User: The target is RQC P-site tRNA stabilizing factor, from Bacillota, and the binder is an antibody Fv.

Target: MRVDKFLKVSRLIKRRTLAKEICDSGRVEVNGRVAKAGTEVNVGDTLVIRFGQRILTVRIDQIVEQIRKENVLELYTVLQDEKRRSSREDSDEEDEDDLDD

Starting design, heavy-chain then light-chain: VH: DVQLQESGPSLVKPSQTLSLTCSVTGDSISSNEWSWIRKFPGNRLEYMGYVIGDDSTDYNPSLKSRISITRDTSKNQYYLDLNSVTTEDTATYYCANNRERYWGQGTLVTVSA VL: DIVLTQSPATLSVTPGNSVSLSCRASQSVTNSLHWYQQKSHESPRLLIKAASYLMSGIPSRFSGSGSGTDFTLSINSVETEDFGMYFCQQVTLSSITFGGGTKLEIK

This is the structural model for those sequences.
Amino acid sequence: MRVDKFLKVSRLIKRRTLAKEICDSGRVEVNGRVAKAGTEVNVGDTLVIRFGQRILTVRIDQIVEQIRKENVLELYTVLQDEKRRSSREDSDEEDEDDLDD
Amino acid sequence: DVQLQESGPSLVKPSQTLSLTCSVTGDSISSNEWSWIRKFPGNRLEYMGYVIGDDSTDYNPSLKSRISITRDTSKNQYYLDLNSVTTEDTATYYCANNRERYWGQGTLVTVSA
Amino acid sequence: DIVLTQSPATLSVTPGNSVSLSCRASQSVTNSLHWYQQKSHESPRLLIKAASYLMSGIPSRFSGSGSGTDFTLSINSVETEDFGMYFCQQVTLSSITFGGGTKLEIK
Repeated sequence: MRVDKFLKVSRLIKRRTLAKEICDSGRVEVNGRVAKAGTEVNVGDTLVIRFGQRILTVRIDQIVEQIRKENVLELYTVLQDEKRRSSREDSDEEDEDDLDD
Repeated sequence: DVQLQESGPSLVKPSQTLSLTCSVTGDSISSNEWSWIRKFPGNRLEYMGYVIGDDSTDYNPSLKSRISITRDTSKNQYYLDLNSVTTEDTATYYCANNRERYWGQGTLVTVSA
Repeated sequence: DIVLTQSPATLSVTPGNSVSLSCRASQSVTNSLHWYQQKSHESPRLLIKAASYLMSGIPSRFSGSGSGTDFTLSINSVETEDFGMYFCQQVTLSSITFGGGTKLEIK
């Protein structure tokens, strides 16, 4: 499956066009290598996704063409979720993070 | 359905190498994460390590250089080798995949003189 | 390594009552904390992923909560098939570790 499609199906990124843009800007790595939107991913692969001040690392657990929103956590496991903000952060600058809701 | 089955010796002498096989059906081991976990007497679980599709491995640091996890995609099997065993390595050994979603039934290995 | 401390070590309960099992991490694991059940002579079974996601096929009387370092597995109205061992597991880039377990037994 293309990584941009996986990011959309898993709802790690809400829209596929945004997933494509994030991949093509070099903000996604697959198994330690910078990916493009068309990079294929498989179960067991590790994705690193850079959302400005946030770095999310996941392992792919399943690949399906579609899934209900309440079941998307079956598709991956979060290995690391880094946020580089001070305790005095006024607000998050990323409203299009990996969080659809 | 994915099924995993451990096989190997039930008794190993101290200082020898413990060698186990996991036979996998219902999925190809050419991709995915394939793991070994053990359960000691007293119910403590220890994650030992895994192998993935490019033969990359990640091992529990406590097992350091004693552990080797390898695979044979033509047989759809993956293996555990644990060197220089002691009685402290007596445990039930499980193979597992996909973040431990599917587990084998486990095999008891006793390390005894 | 990240140490997971489960409490209590043993929990005796009469069927029909509710229980809560605790898992504490030595440092934050965000929500990457998973719960397994292991009955006698069986392999472990994944109940809850990512602190609160109930796996398909697991009864709704099981629930999970928490984030960071403090996590709880709750069983509402314990049934006789629920007796056994319960383990928490953390999965991070640095390591994968299990808690020491809680034995749930009939009172």

Where does this antibody sit, and how do we know?

Advisor: The structures are all computed, and every effect I report rests on an interface score from a structure prediction model; nothing here is measured, so real binding is unknown. Residues are numbered sequentially along each chain.

In the model, the light-chain covers most of the site. Its Tyr53 and Ser56 reach the target helix holding Asn71 and Glu74, Lys49 pairs with the target's Asp61, and Leu93 lies along the strand at Leu79. The heavy-chain covers the edge near the target's Val43, Arg59 and Asp61, using Asn32, Glu33 and Arg99.

User: The first design changes heavy-chain Arg99 to Pro, in CDR-H3, and light-chain Thr30 to Ser, in CDR-L1. What did those residues do?

Advisor: Arg99 packs against the target's Asp61 and Thr77 and hydrogen-bonds to Thr77. Thr30 only grazes Asp81. The pair brings a large predicted loss, so the starting design remains the current lead. The model no longer places the antibody reliably, leaving no new contacts to read. One likely factor is that proline has no polar group to replace arginine's at this polar spot.

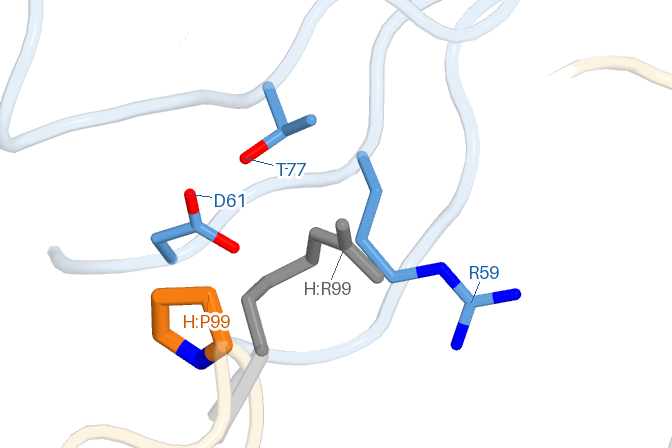
Heavy-chain Arg99 to Pro laid onto the earlier pose, with the old side chain gray, the new one orange, and the target's Arg59, Asp61 and Thr77 blue. These views use one predicted model apiece and draw its polar contacts as dashes; only those that persist from model to model count as bonds in the text.

User: What about heavy-chain Arg99 to Gly, with light-chain Ser56 to Val in CDR-L2?

Advisor: Arg99 has the contacts just described, and Ser56 hydrogen-bonds to the target's Glu74. This design is predicted to bind more weakly, by a plain margin, and the lead stands. Its pose is too uncertain to show what replaced those contacts. Both edits remove polar groups that had partners, which may be the reason, though their shares can't be separated.

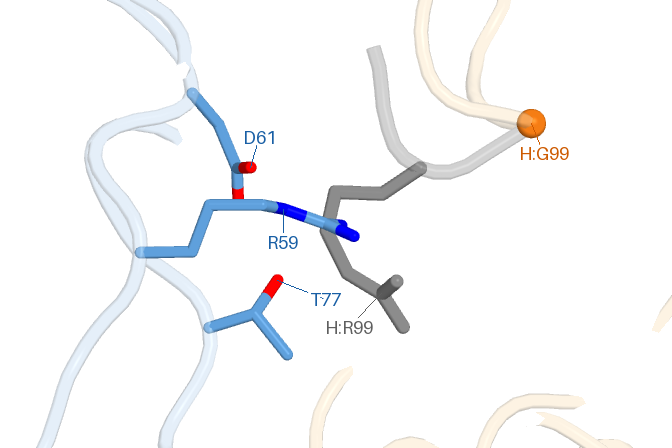
Heavy-chain Arg99 to Gly, near the target's Arg59, Asp61 and Thr77.

User: Next, heavy-chain Arg99 to Ile and light-chain Tyr53 to Thr, the latter in CDR-L2.

Advisor: Tyr53 is a busy residue: it packs on the target's Asn71, Leu73 and Glu74 and hydrogen-bonds to Asn71 and Glu74. Arg99 still holds Asp61 and Thr77. The predicted loss is large, and the current lead is kept. Again the interface can't be modelled with confidence. Threonine is much smaller than tyrosine and has no ring, so lost packing on the helix probably contributes.

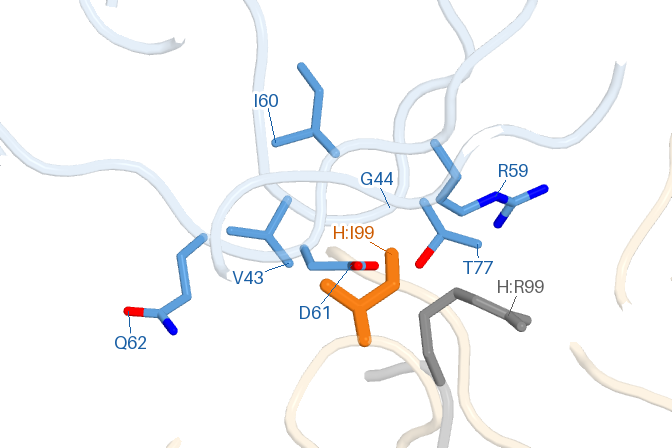
Heavy-chain Arg99 to Ile laid onto the earlier pose, with the target's Val43, Arg59, Asp61 and Thr77 among the residues drawn.

User: Now heavy-chain Glu33 to Lys in CDR-H1, plus light-chain Ser32 to Tyr in CDR-L1?

Advisor: Glu33 packs on the target's Arg59 and forms a salt bridge with it, while the Ser32 side chain hydrogen-bonds to the backbone of Val78. Together the edits are predicted to weaken binding greatly, so neither is carried forward. No trustworthy contacts emerge. Lysine would put positive charge beside the positive Arg59, a plausible source of repulsion; the bulkier tyrosine may matter too.

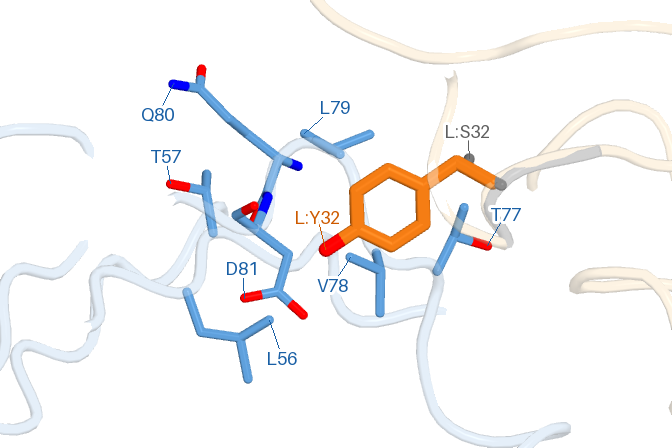
Light-chain Ser32 to Tyr laid onto the earlier pose, near the target's Thr77, Val78 and Leu79.

User: And two edits within CDR-H3: heavy-chain Arg99 to Pro and Arg101 to Gly?

Advisor: Arg99 contacts the target's Asp61 and Thr77, whereas Arg101 makes only marginal contact with Gln62 and Glu74. The design suffers a large predicted loss, and the lead doesn't change. The antibody's placement becomes unreliable. As before, losing polar reach at position 99 is a reasonable suspect, but nothing here isolates it from the edit at 101.

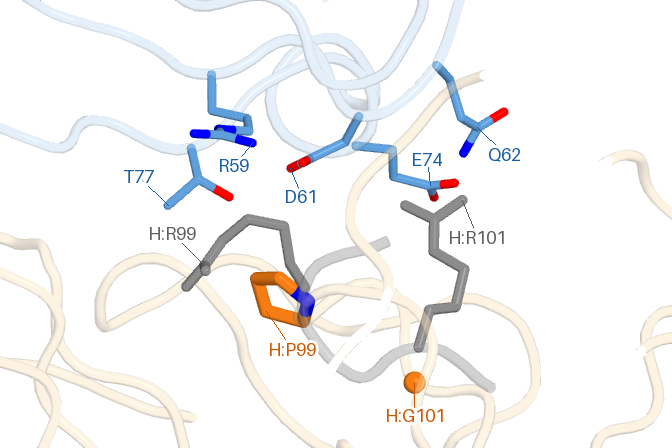
Heavy-chain Arg99 to Pro and Arg101 to Gly laid onto the earlier pose, near the target's Asp61, Gln62, Glu74 and Thr77.

User: Light-chain Tyr53 to Phe looks conservative. It comes with light-chain Leu93 to Tyr, in CDR-L3.

Advisor: Leu93 packs on the target's Thr57, Leu79 and Gln80, and its backbone hydrogen-bonds with the backbone of Leu79. Tyr53 grips the helix as described. Binding is predicted to be far weaker, and the current lead holds. The new contacts can't be read. Phenylalanine keeps the ring but lacks the hydroxyl, so it can't make tyrosine's side-chain hydrogen bonds to Asn71 and Glu74; the larger residue at 93 could also be at fault.

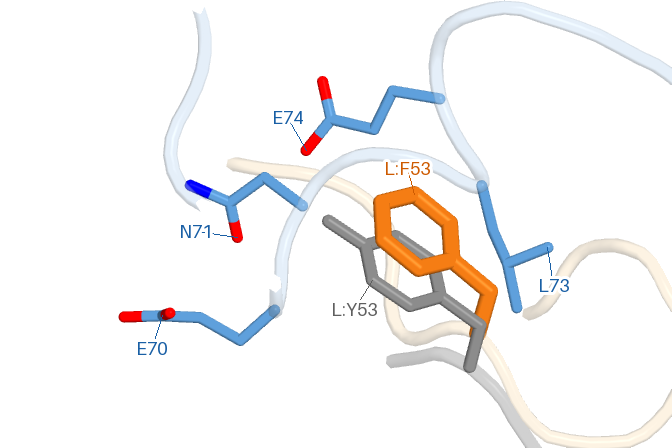
Light-chain Tyr53 to Phe laid onto the earlier pose, near the target's Glu70, Asn71, Leu73 and Glu74.

User: Suppose two CDR-L3 residues change, light-chain Val91 to Ile and Leu93 to Phe.

Advisor: Val91 packs on the target's Thr77, and Leu93 lines Thr57, Leu79 and Gln80. The outcome is a large predicted loss, leaving the lead in place. The model gives no dependable pose. Both edits add bulk where the old side chains already packed, so crowding is a fair inference.

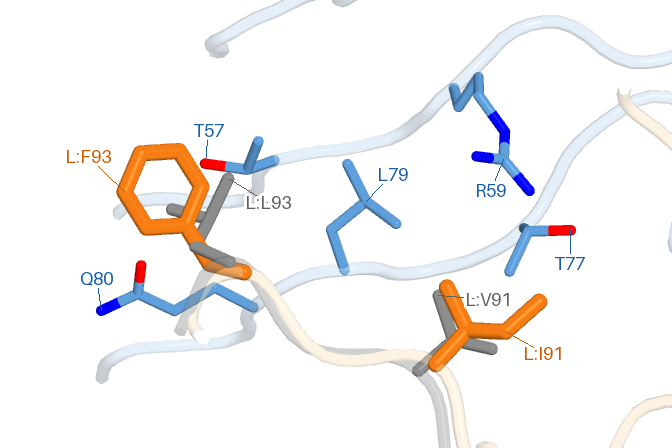
Light-chain Val91 to Ile and Leu93 to Phe, near the target's Thr57, Thr77, Leu79 and Gln80.

User: Then light-chain Ser56 to Asn, with Leu93 to Ile, which is close to leucine in size?

Advisor: Ser56 hydrogen-bonds to the target's Glu74, and Leu93 has the strand contacts already given. The design is predicted to bind more weakly, a plain rather than large drop, and is set aside. Its contacts are uncertain. Isoleucine is greasy like leucine but branches differently, so shape may count at 93, though the asparagine could equally be responsible.

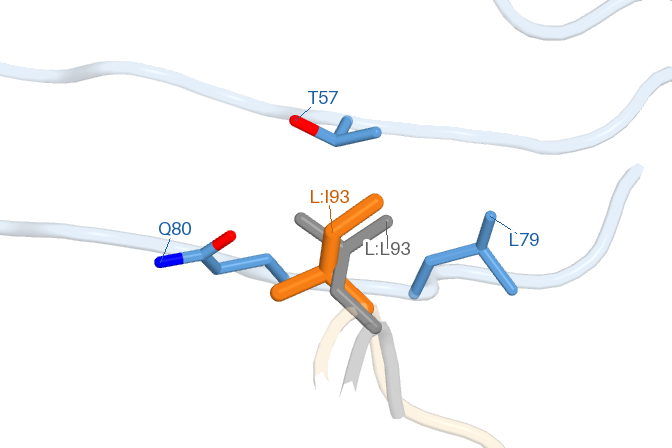
Light-chain Leu93 to Ile, near the target's Thr57, Leu79 and Gln80.

User: Heavy-chain Asn32 to Leu, in CDR-H1, together with light-chain Tyr53 to Phe?

Advisor: Asn32 packs on the target's Val43 and pairs with it backbone to backbone. Tyr53 holds Asn71, Leu73 and Glu74. A large predicted loss follows, so the current lead is unchanged. No firm interface is modelled. The missing tyrosine hydroxyl is again a likely contributor, and the effect of Leu32 can't be told apart from it.

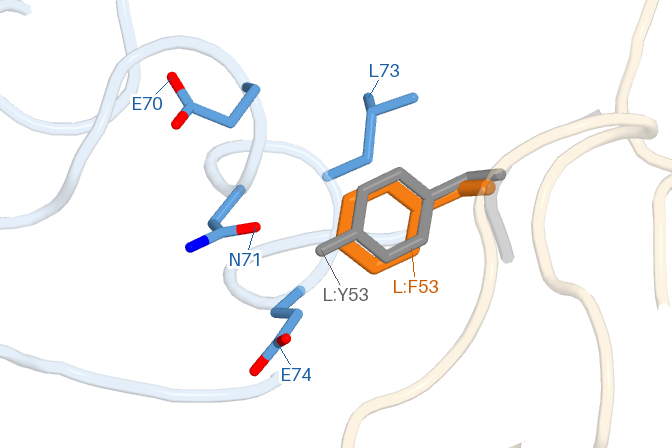
Light-chain Tyr53 to Phe, near the target's Glu70, Asn71, Leu73 and Glu74.

User: What of heavy-chain Tyr50 to Asn, in CDR-H2, and light-chain Lys49 to Leu, in the framework?

Advisor: Tyr50 only brushes the target's Arg59. Lys49 does much more: it forms a salt bridge with Asp61, its side chain hydrogen-bonds to the backbone of Leu73 and Tyr76, and it packs on Leu73 and Thr77. This design is predicted to bind much more weakly, and the lead survives. The pose is unreliable. Leucine has no charge to pair with Asp61, which probably explains part of the loss.

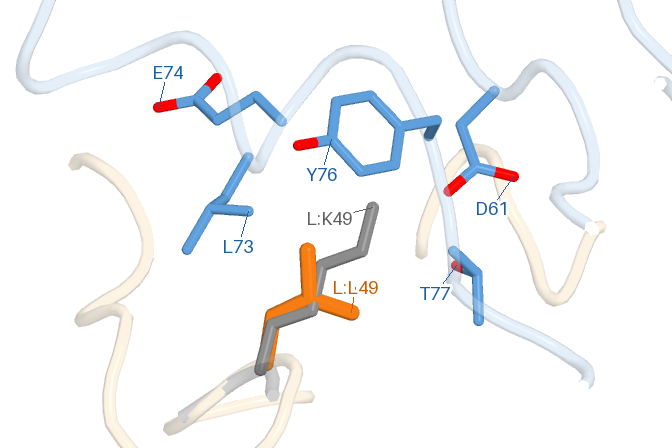
Light-chain Lys49 to Leu laid onto the earlier pose, near the target's Asp61, Leu73, Tyr76 and Thr77.

User: Next come heavy-chain Glu33 to Pro and Tyr50 to Ile.

Advisor: Both old residues face the target's Arg59: Glu33 through packing and a salt bridge, Tyr50 only lightly. The predicted loss is large, and neither edit is kept. The new arrangement can't be trusted in detail. Proline is rigid and may disturb the CDR-H1 loop, though Ile50 may share the blame.

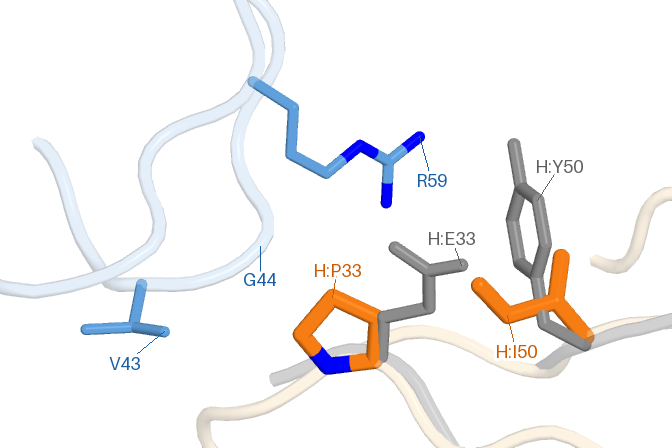
Heavy-chain Glu33 to Pro and Tyr50 to Ile laid onto the earlier pose, near the target's Val43, Gly44 and Arg59.

User: How about heavy-chain Asn32 to Gly, with Asp54 to Ser in CDR-H2?

Advisor: Asn32 packs on the target's Val43 and shares a backbone hydrogen bond with it; Asp54 has no steady target contact. This one is a plain predicted gain, so it becomes the current lead, carrying both edits. Gly32 now just skims Val43, and Ser54 still touches nothing steadily. With fewer contacts rather than more, the interface doesn't explain the improvement.

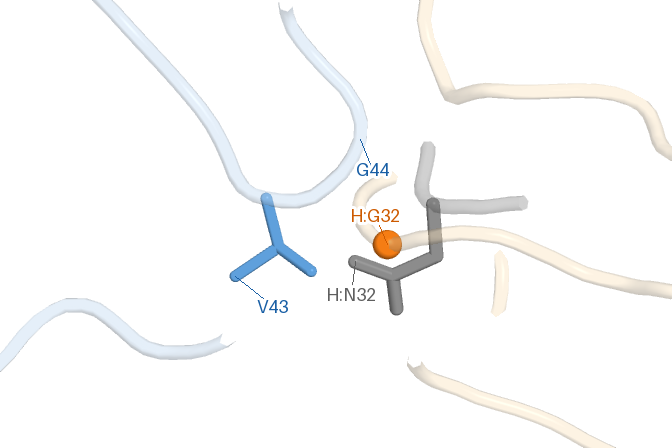
Heavy-chain Asn32 to Gly, near the target's Val43 and Gly44.

User: On that lead, heavy-chain Glu33 goes to Leu and light-chain Ser95, in CDR-L3, to Gly.

Advisor: Glu33 has its salt bridge and packing with the target's Arg59, but its negative charge also lies close to the negative Asp61. Ser95 has no steady contact. The design is predicted to bind more tightly, by a plain margin, and both edits are carried forward. Leu33 still packs on Arg59, and Gly95 makes no steady contact. Relief from the repulsion with Asp61 may outweigh the lost salt bridge, although Gly95 isn't ruled out as a contributor.

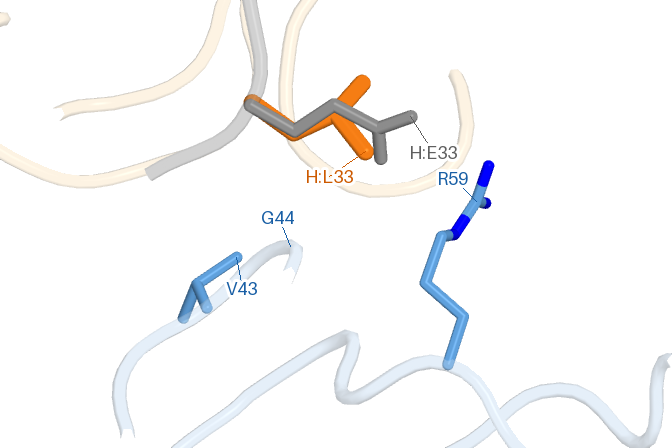
Heavy-chain Glu33 to Leu, near the target's Val43, Gly44 and Arg59.

User: From there, heavy-chain Gly32 to Ile and light-chain Val91 to Pro?

Advisor: Gly32 skims the target's Val43, and Val91 packs on Thr77. There is a plain predicted loss, so the lead keeps Gly32 and Val91. Ile32 still only skims Val43, and Pro91 still packs on Thr77. The listed contacts are the same, so they don't account for the drop.

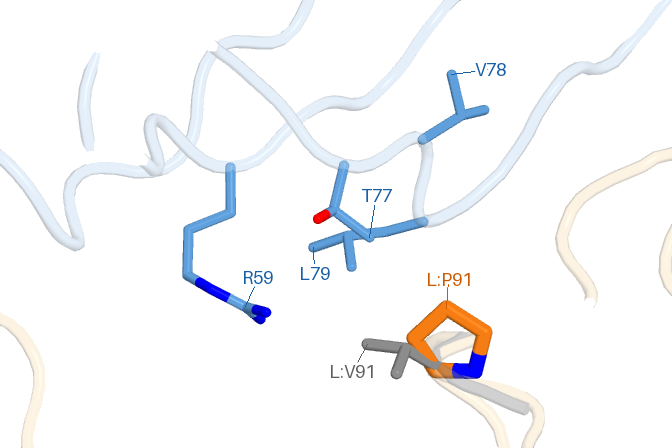
Light-chain Val91 to Pro, near the target's Arg59, Thr77, Val78 and Leu79.

User: And heavy-chain Arg99 to Asn with Arg101 to Asn, both in CDR-H3?

Advisor: In the current lead, Arg99 packs on the target's Asp61 but no longer on Thr77, and Arg101 scarcely meets Glu74. The result is a plain predicted gain, and this design takes over as the lead. Asn99 packs on Val43 and Asp61, its side chain hydrogen-bonds to the backbone of Asp61, and its own backbone hydrogen-bonds to Gln62. Asn101 has no steady contact. The short, polar Asn99 seems to suit this spot, though the two edits weren't separated.

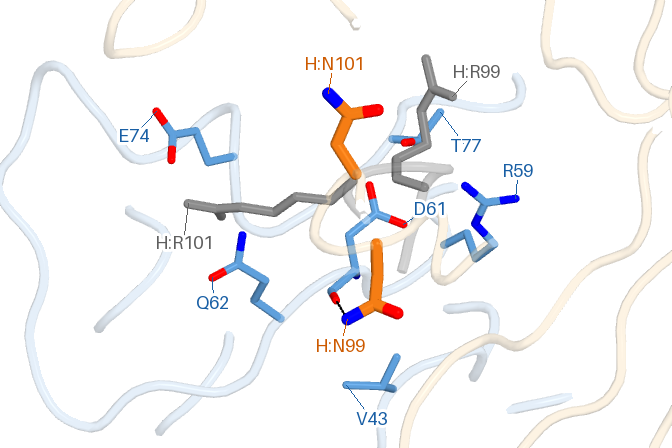
Heavy-chain Arg99 to Asn and Arg101 to Asn, near the target's Val43, Asp61, Gln62 and Glu74.

User: So which design ends up best?

Advisor: That last one, with a large predicted gain over the start. It carries heavy-chain Gly32, Leu33, Ser54, Asn99 and Asn101, and light-chain Gly95.

Final design, heavy-chain then light-chain: VH: DVQLQESGPSLVKPSQTLSLTCSVTGDSISSGLWSWIRKFPGNRLEYMGYVIGSDSTDYNPSLKSRISITRDTSKNQYYLDLNSVTTEDTATYYCANNNENYWGQGTLVTVSA VL: DIVLTQSPATLSVTPGNSVSLSCRASQSVTNSLHWYQQKSHESPRLLIKAASYLMSGIPSRFSGSGSGTDFTLSINSVETEDFGMYFCQQVTLSGITFGGGTKLEIK

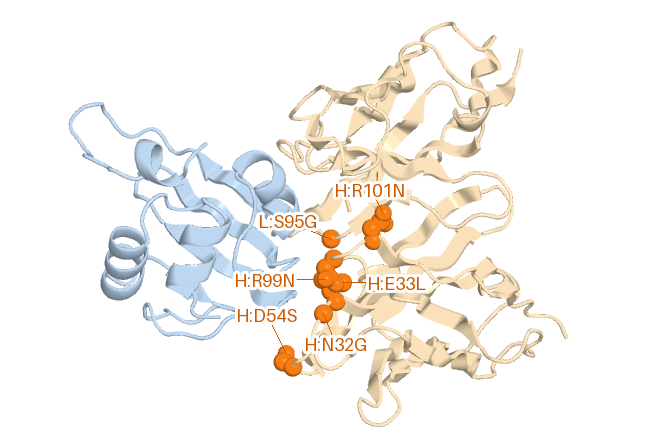
The whole final complex, target pale blue and binder pale orange, with side chains that differ from the start shown as orange spheres.

User: What does this target want from a binder?

Advisor: The predictions favor keeping the light-chain core. Tyr53 offers a ring and a hydroxyl to the target's helix, and designs with Phe or Thr there all fall. Lys49 supplies positive charge for Asp61. Leu93 fits the strand at Leu79, where Tyr, Phe and Ile all accompany losses. Small Ser32 and Ser56, and Val91 against Thr77, are also best left alone. Every one of these edits came with a partner, so the evidence is suggestive, not clean.

On the heavy-chain, position 33 favors a greasy leucine against Arg59; avoid lysine there, and probably proline. Position 99 favors a short polar asparagine beside Asp61, while designs with Pro, Gly or Ile lose. Position 32 appears to prefer glycine to Leu or Ile, for reasons the contacts don't show. These heavy-chain lessons also come from paired edits, and some were tried on different leads, so each deserves testing alone.